# A minibinder against a halobacterial DUF3006 family protein

The surface covered by this binder had two parts: a helix bearing exposed hydrophobic side chains among arginines, and a neighboring patch of strands rich in acidic residues. Both belong to a DUF3006 family protein from Halobacteria.

Target sequence: MPETYTAVLDRFEESTAVLLLEQDGEQVEEMNVARDMLPRAGRHQDAIFELEISDETVSLRYREQDTEQRRTDAQSRFDRLSTELPDERSGTE

Starting binder, 91 residues: SRRERLLRKLGRLERHFARIVRLGSREEVARRVERVEEEFEEFGAGSIAESIRRLAREDEGISRSEFRLVLRLWEREFNARAARIRRRLRR

Backbone model:
């Protein structure tokens, strides 16, 4: 049976892309792939891929909707925490 | 002068924040923010430092990639505040 992971592009190191593999919501592994192995639309930091590993093949599919959802979730958390920030300066900005 | 000293402190804090954003672990982020929390407070950003520390130390369902995305948003907010402070100090 194929194994599937969520892979998140962490960074590029020269011609190498460093992917962080997630399974069941937890980071389980790092994986290096050639930059050119990534679909072009996903060659940016934090892009999310579906990684599928079978006996003979490894495939990466860019998951644009998941990428957008995580950005939206992060923005929502940031906005909530920002409305909880106290005003540390009164009267001047 | 005091103005020049504050500008140097602010620049160092900005560089330190950029380094924190690139750290690989939540524990390292929390520790580094704690080290400079008083500097954040000096520039009116104590609540940002506190929020980052809390997020970094809470292990409640946030993925590492989401954690890093939130850190980048906090960095952007801090840099905007730093730009405003710098303009006031140079007027």
């Amino acid at each position: 049976m194929p194994e599937t992971y969520t892979a998140v592009l962490d960074r590029f190191e020269e011609s190498t892309a460093v992917l962080l593999l997630e399974q069941d919501g937890e980071q389980v592994e790092e994986m290096n792939v050639a930059r050119d192995m990534l679909p072009r639309a996903g060659r940016h930091q934090d892009a999310i891929f579906e990684l599928e590993i079978s006996d003979e093949t490894v495939s990466l599919r860019y998951r644009e909707q998941d990428t957008e959802q995580r950005r939206t979730d992060a923005q929502s958390r940031f906005d909530r925490l920002s409305t909880e920030l106290p005003d540390e300066r009164s009267g001047t900005e | 002068s005091r103005r020049e000293r504050l500008l140097r402190k602010l620049g160092r804090l900005e560089r330190h924040f950029a380094r924190i954003v690139r750290l690989g672990s939540r524990e390292e982020v929390a520790r580094r923010v704690e080290r400079v929390e008083e500097e954040f407070e000096e520039f009116g950003a104590g609540s940002i430092a506190e929020s980052i520390r809390r997020l970094a130390r809470e292990d409640e369902g946030i993925s590492r990639s989401e954690f890093r995305l939130v850190l980048r948003l906090w960095e952007r907010e801090f840099n905007a505040r730093a730009a405003r402070i710098r303009r006031r100090l140079r007027r």

None of these binders was made or assayed, so every structure and binding effect is a prediction. The starting binder lay against the target mainly through helix 4, with help from helix 3 and the loop between them. Each variant was built on, and compared with, the baseline, meaning the best design up to that point. Residues belong to the binder unless marked as the target's.

## Helix 4 and its neighbors

S65A reduced predicted binding. Near the start of helix 4, serine had rested against target V8 and hydrogen-bonded to target R70. Alanine kept the V8 contact but has no hydroxyl to offer the arginine, which probably explains the loss. The serine stayed.

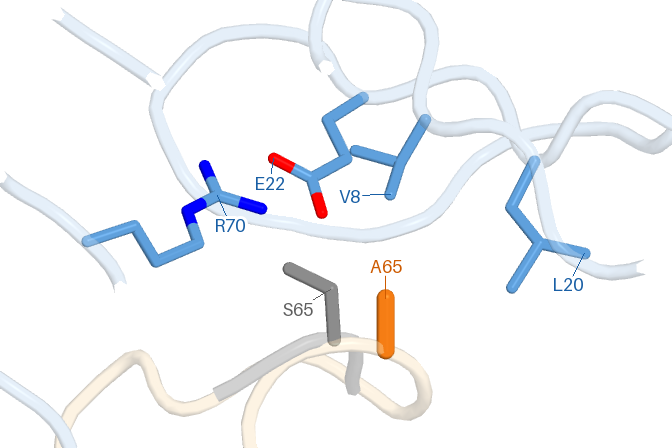
S65A beside target V8, L20, E22 and R70, with the old side chain gray, the new one orange and target residues blue. These views use one predicted model apiece and draw its polar contacts as dashes; the text follows the consensus of the predictions, so the two can differ.

F43Y/G46A/L73W was far less likely to bind, by the model, and was discarded. L73 had lain against target Q75 and F78, G46 in helix 3 had grazed target E88, and F43 in helix 2 had lacked a lasting contact. Tryptophan may have been too bulky, but the variant could not be placed reliably and no substitution was tried alone.

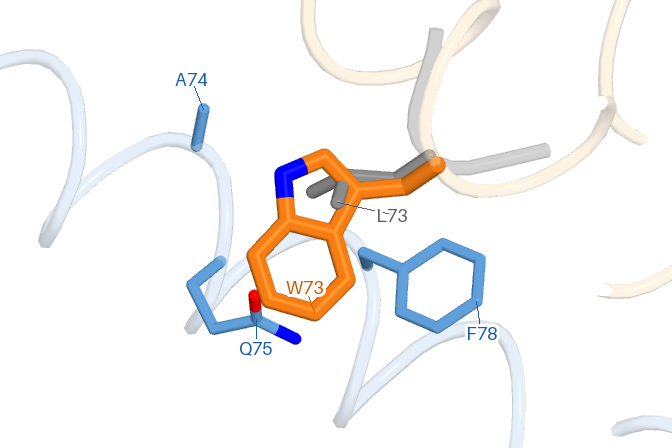
L73W laid onto the earlier design's pose, near target A74, Q75 and F78.

L69Q improved predicted binding and became the baseline. Leucine had touched target D46, R70 and A74, and glutamine retained D46 and A74. A neutral amide plausibly suits the edge of an aspartate better than a hydrocarbon does. Farther along helix 4, W74 gained a hydrogen bond to target S82.

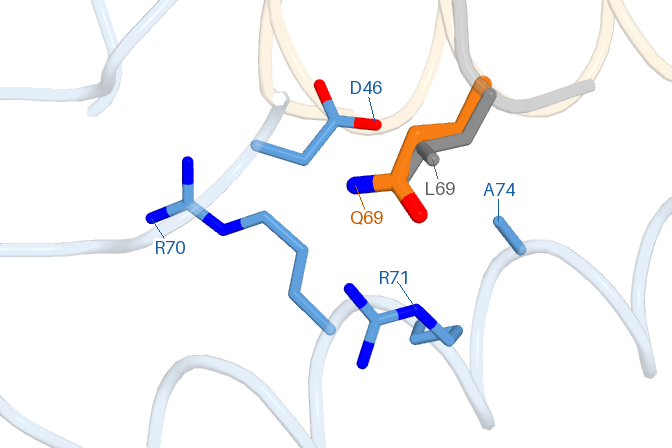
L69Q among target D46, R70, R71 and A74.

With I62D/S63Q/E66R, predicted binding was much weaker, and the set was dropped. In the loop, I62 had leaned on target R77 and S63 had hydrogen-bonded to target R70, while E66 on helix 4 had formed a salt bridge with target R77. Reversing that charge between two arginines could be repulsive, although no dependable pose emerged to support this.

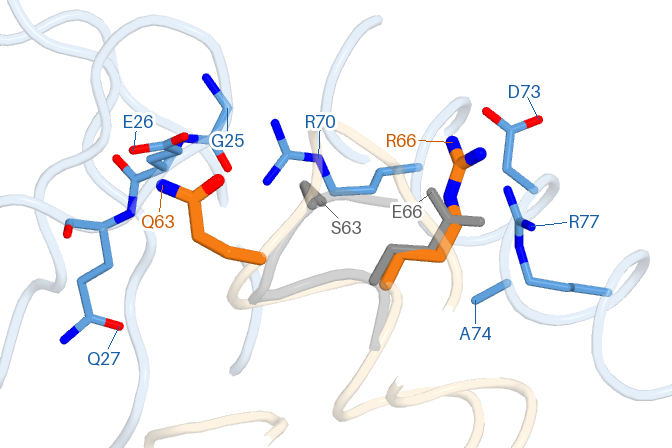
E66R and S63Q overlaid on the earlier pose, with target residues including Q27, R70, D73 and R77.

S47N/I62M outperformed the baseline in silico, and both substitutions were carried forward. On helix 3, serine had only brushed target L85. Asparagine lay along target L85, P86 and D87, hydrogen-bonding to the L85 backbone and to D87. Methionine preserved the contact with target R77, while the E66 salt bridge moved from target R77 to R70. The longer reach of asparagine is a tempting explanation, but the two effects were not separated.

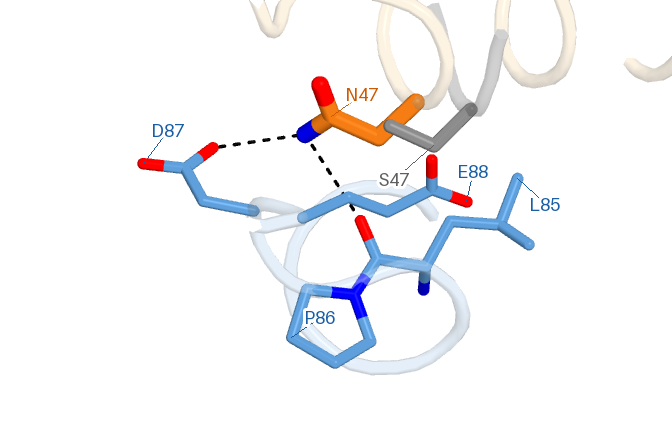
S47N alongside target L85, P86, D87 and E88.

R72L/R81L/R88F lowered predicted affinity sharply and was rejected. R72 had formed salt bridges with target D10 and D46 and a hydrogen bond with target Q45, and R81 had paired with target D87. Neither leucine replaced these contacts, and position 88 had no stable partner before or after. Stripping positive charge from helix 4 probably suited this acidic target poorly.

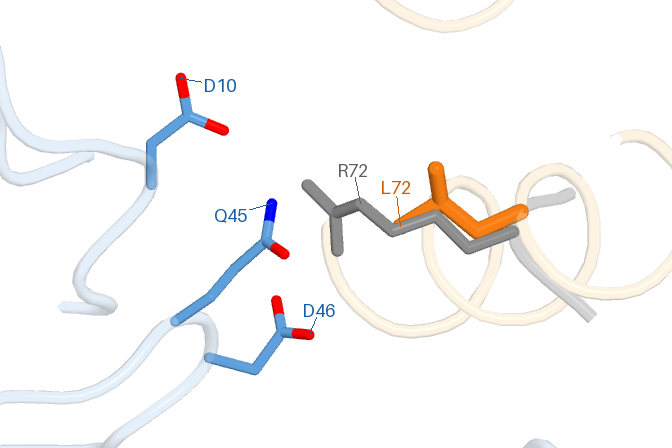
R72L facing target D10, Q45 and D46.

## The rim and the connecting loop

R22L left predicted binding essentially unchanged and was not kept. It removed a helix 1 charge from the vicinity of target R11, and leucine found no partner. Any repulsion between the two arginines apparently cost little.

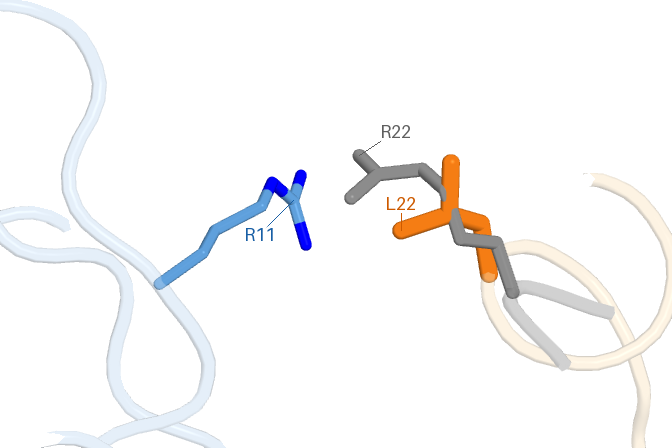
R22L near target R11.

A45L/E77D also made no clear difference in silico, so the baseline stood. Position 45 on helix 3 had no persistent contact with either side chain. On helix 4, E77 had been near the like-charged target D87, whereas the shorter aspartate skimmed target F78. Elsewhere, E58 gained a salt bridge to target R77 and N47 lost its backbone hydrogen bond, changes that may have offset each other.

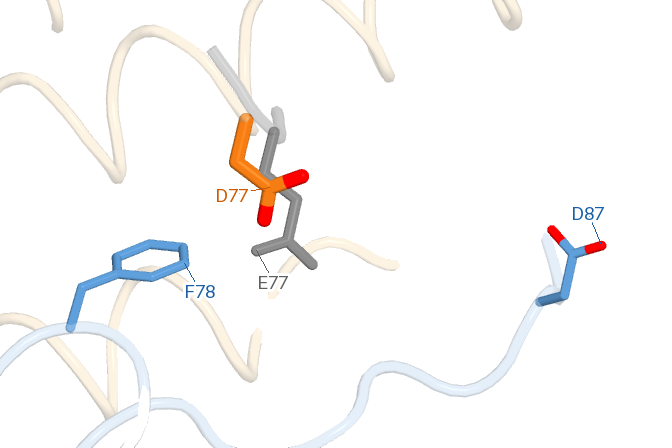
E77D with target F78 and D87.

After M62L, predicted affinity was about the same, and methionine was retained. Leucine rested against target R77 just as isoleucine and methionine had, suggesting that this loop position accepts several hydrophobic shapes.

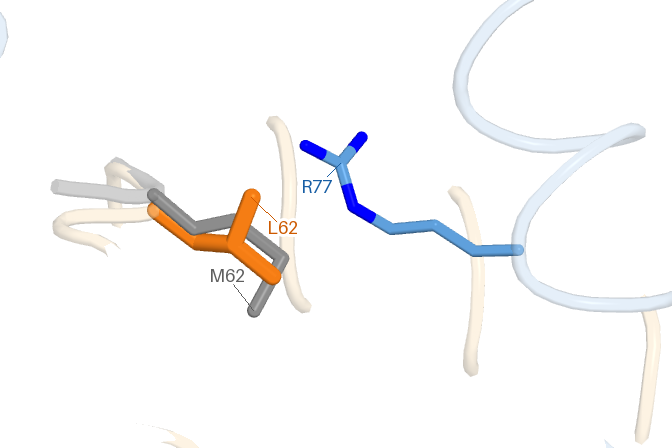
M62L next to target R77.

R54V neither improved nor reduced predicted binding appreciably, and arginine stayed. Both side chains reached from helix 3 to target L81 and L85. The arginine was presumably using its hydrocarbon stem there, a role that valine could fill without a charge.

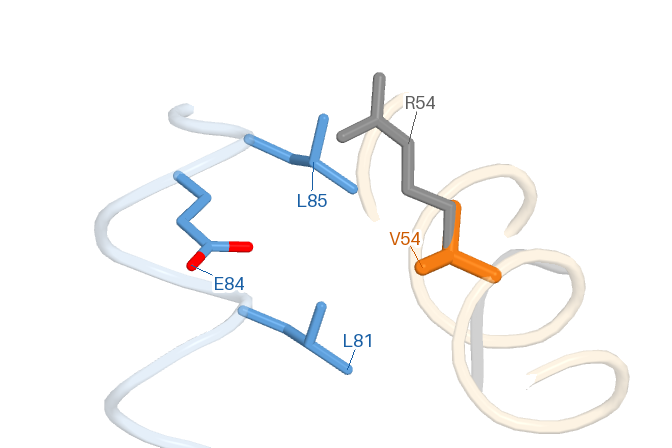
R54V opposite target L81, E84 and L85.

S51F/S63N underperformed in silico and was set aside. Phenylalanine on helix 3 made fuller contact with target L81 and L85 than serine had. In the loop, asparagine kept a hydrogen bond to target E22 and added one to the backbone of target G25. Although V70 lost touch with target F78, the contacts do not readily explain the result.

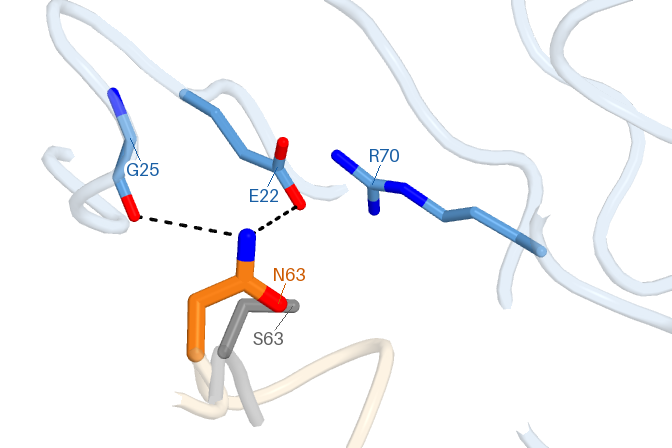
S63N with target E22, G25 and R70.

## Across the target's helix and strands

A45L/R64K/W74F gave stronger predicted binding and became the baseline. At the start of helix 4, R64 had hydrogen-bonded to target Q27. Lysine instead lay against target L20 and Q27 and formed a salt bridge with target E30. Phenylalanine covered target F78 and L81 as tryptophan had, and L45 still had no regular partner. The new charge pair or the smaller ring may have helped, but neither was isolated.

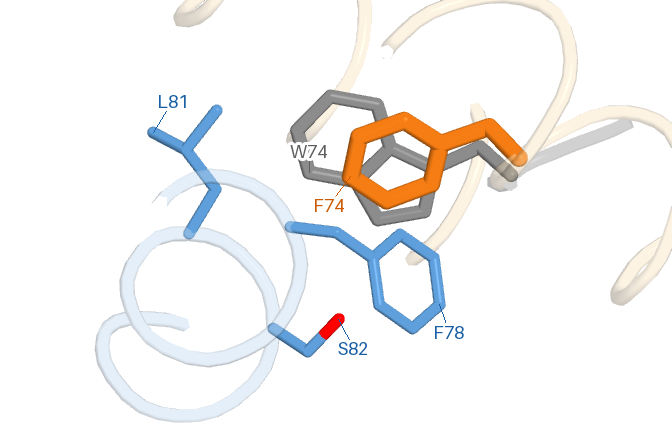
W74F against target F78, L81 and S82.

Predicted binding was weaker for E58Y/Q69D/F74S, which was not adopted. Tyrosine gave up the loop's salt bridges to target R77 and R80, and serine scarcely reached target F78, where phenylalanine had covered both it and L81. D69 traded contacts with target D46 and A74 for a salt bridge to target R70. The binder shifted, and K64 lost target L20 and E30. The new pairings apparently could not make up for these losses.

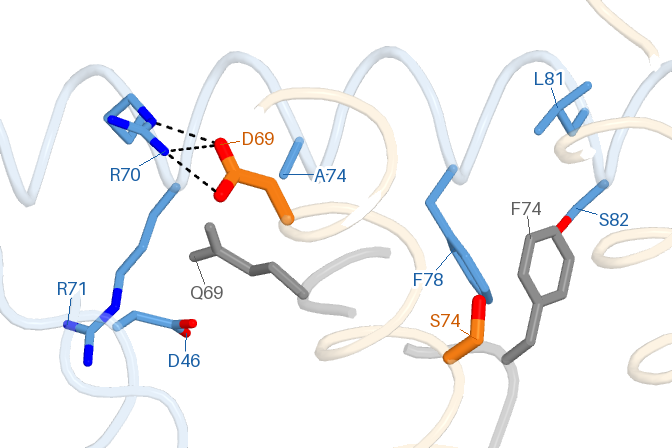
Q69D and F74S with target residues including D46, R70, A74, F78 and L81.

S51M/R54N/R68Y greatly reduced predicted binding, leaving the baseline in place. Methionine exchanged the serine's hydrogen bond to the target L81 backbone for packing against target L81, S82 and L85, while position 54 remained marginal. On helix 4, tyrosine lost the salt bridge from R68 to target D10, and K64 again parted from target E30. Extra hydrophobic contact seemed a poor replacement for these polar links.

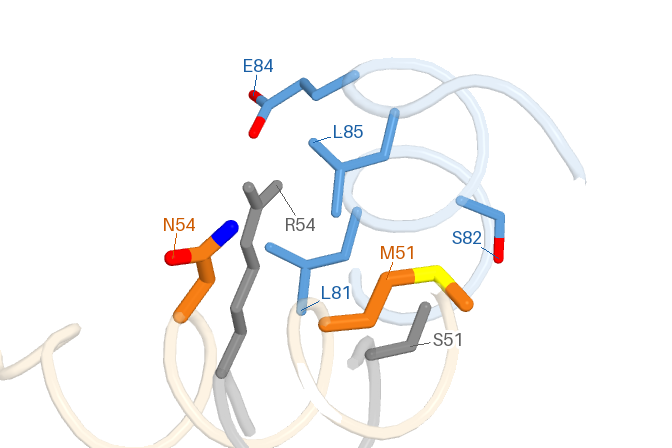
S51M and R54N beside target L81, S82, E84 and L85.

N47G/I48D was about as likely to bind as the baseline, by the model, and was not carried forward. Glycine gave up the contact with target L85, and position 48 engaged nothing consistently in either form. N47 had already lost its backbone hydrogen bond in this baseline, so there may have been little left to lose.

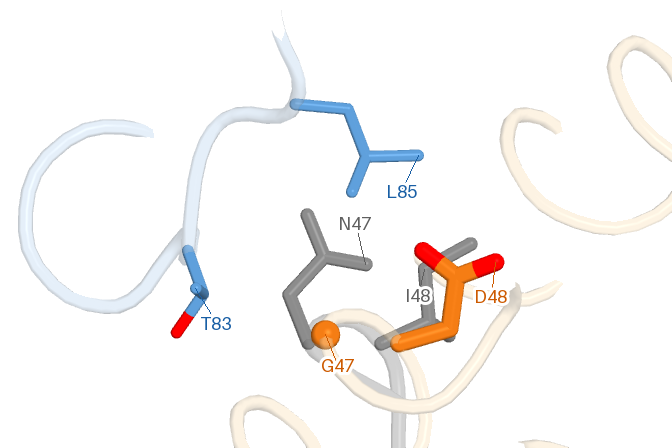
N47G and I48D near target T83 and L85.

For N47Y/L55G/Q69R, predicted affinity was far lower, and none was kept. Tyrosine only grazed target L85, and glycine, which also tends to destabilize helices, removed most of the packing between position 55 and target L81. R69 formed a salt bridge with target D46 but sat close to the positive target R70. The binder shifted and lost its links to target E22 and E30. A site flanked by opposite charges may suit neutral glutamine best, though both charged replacements came with other substitutions.

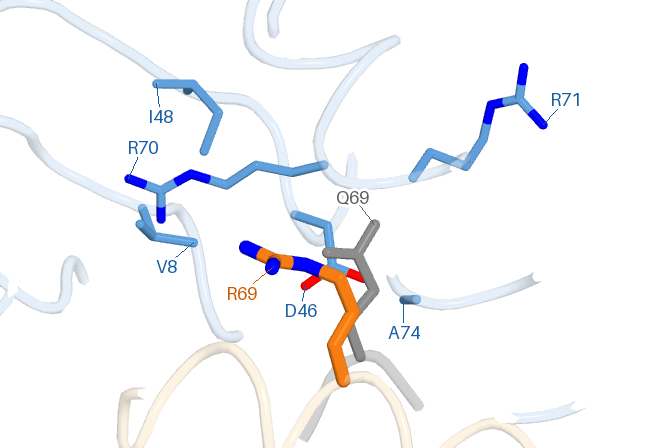
Q69R surrounded by target V8, D46, I48, R70, R71 and A74.

R2E/R54N matched the baseline in silico without displacing it. Position 2 on helix 1 had no sustained contact, and asparagine, like arginine, just brushed target L81. This suggests that the earlier loss with S51M/R54N/R68Y owed more to the other two substitutions.

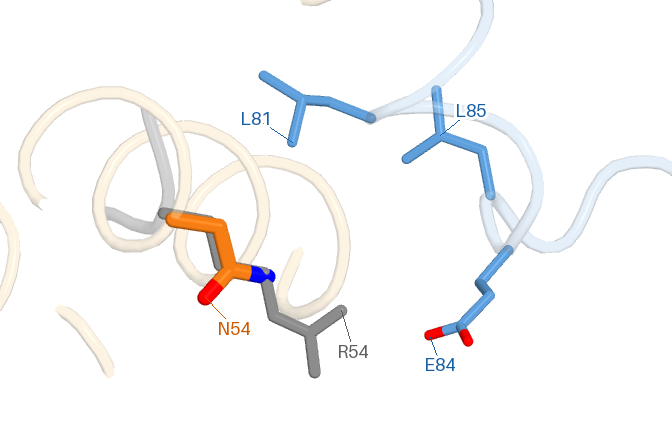
R54N with target L81, E84 and L85.

A80R had no evident effect on predicted binding, so alanine remained. Neither side chain at this helix 4 position engaged the target. Added positive charge seemed to bring nothing without an acidic partner in reach.

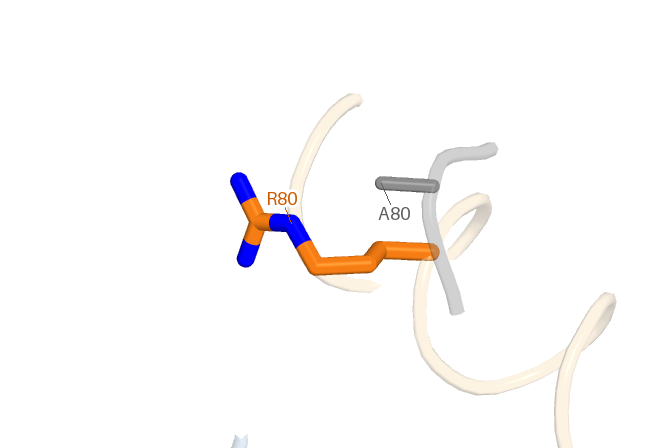
A80R, with no target residue close enough to be drawn.

R54L/V70D weakened predicted binding and was dropped. Leucine only skimmed target L81. On helix 4, V70 had nestled against target A74, R77 and F78, and aspartate gained a salt bridge to R77 but lost F78. Since position 54 had tolerated other replacements, the likelier cause was the cost of putting a carboxylate in a largely hydrophobic spot.

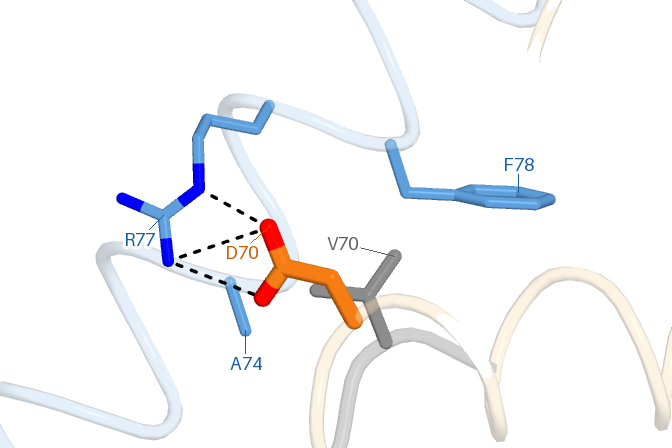
V70D against target A74, R77 and F78.

## The interface as a whole

The best design carried A45L/S47N/I62M/R64K/L69Q/W74F. It far outperformed the starting binder in silico, and its interface was modelled with confidence.

Final binder: SRRERLLRKLGRLERHFARIVRLGSREEVARRVERVEEEFEEFGLGNIAESIRRLAREDEGMSKSEFRQVLRLFEREFNARAARIRRRLRR

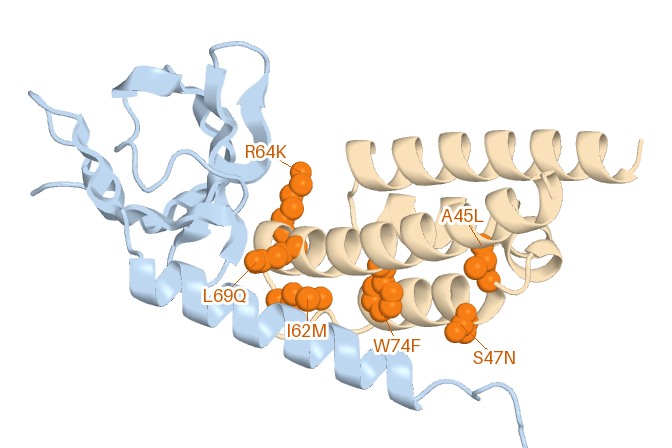
The final complex, with the target pale blue, the binder pale orange and side chains that differ from the start as orange spheres.

Against the target's strands, the predictions favored positive side chains with specific partners: K64 for target E30, R68 for target D10, and R72 for target D10 and D46. Nearby, they favored a hydroxyl at 65 for target R70 and a neutral amide at 69, the two preferences backed by single substitutions. Serine at 63 supplied a hydrogen bond to target E22.

Along the target's helix, the favored designs placed hydrophobic L55, V70, L73 and F74 over target A74, F78 and L81, with a medium-sized hydrophobic residue at 62 against target R77. Acidic E58 and E66 paired with the flanking target arginines. Positions 22, 54 and 80 tolerated change.

The predictions argued against removing the arginines at 68 and 72, reversing the charge at 66, charging 69 or 70, enlarging 51 or 73, and cutting 55 or 74 down to a tiny side chain. Those warnings came from combined substitutions, so each is tentative. Overall, the model favored a binder that kept both the charged patch and the hydrophobic helix face engaged at once.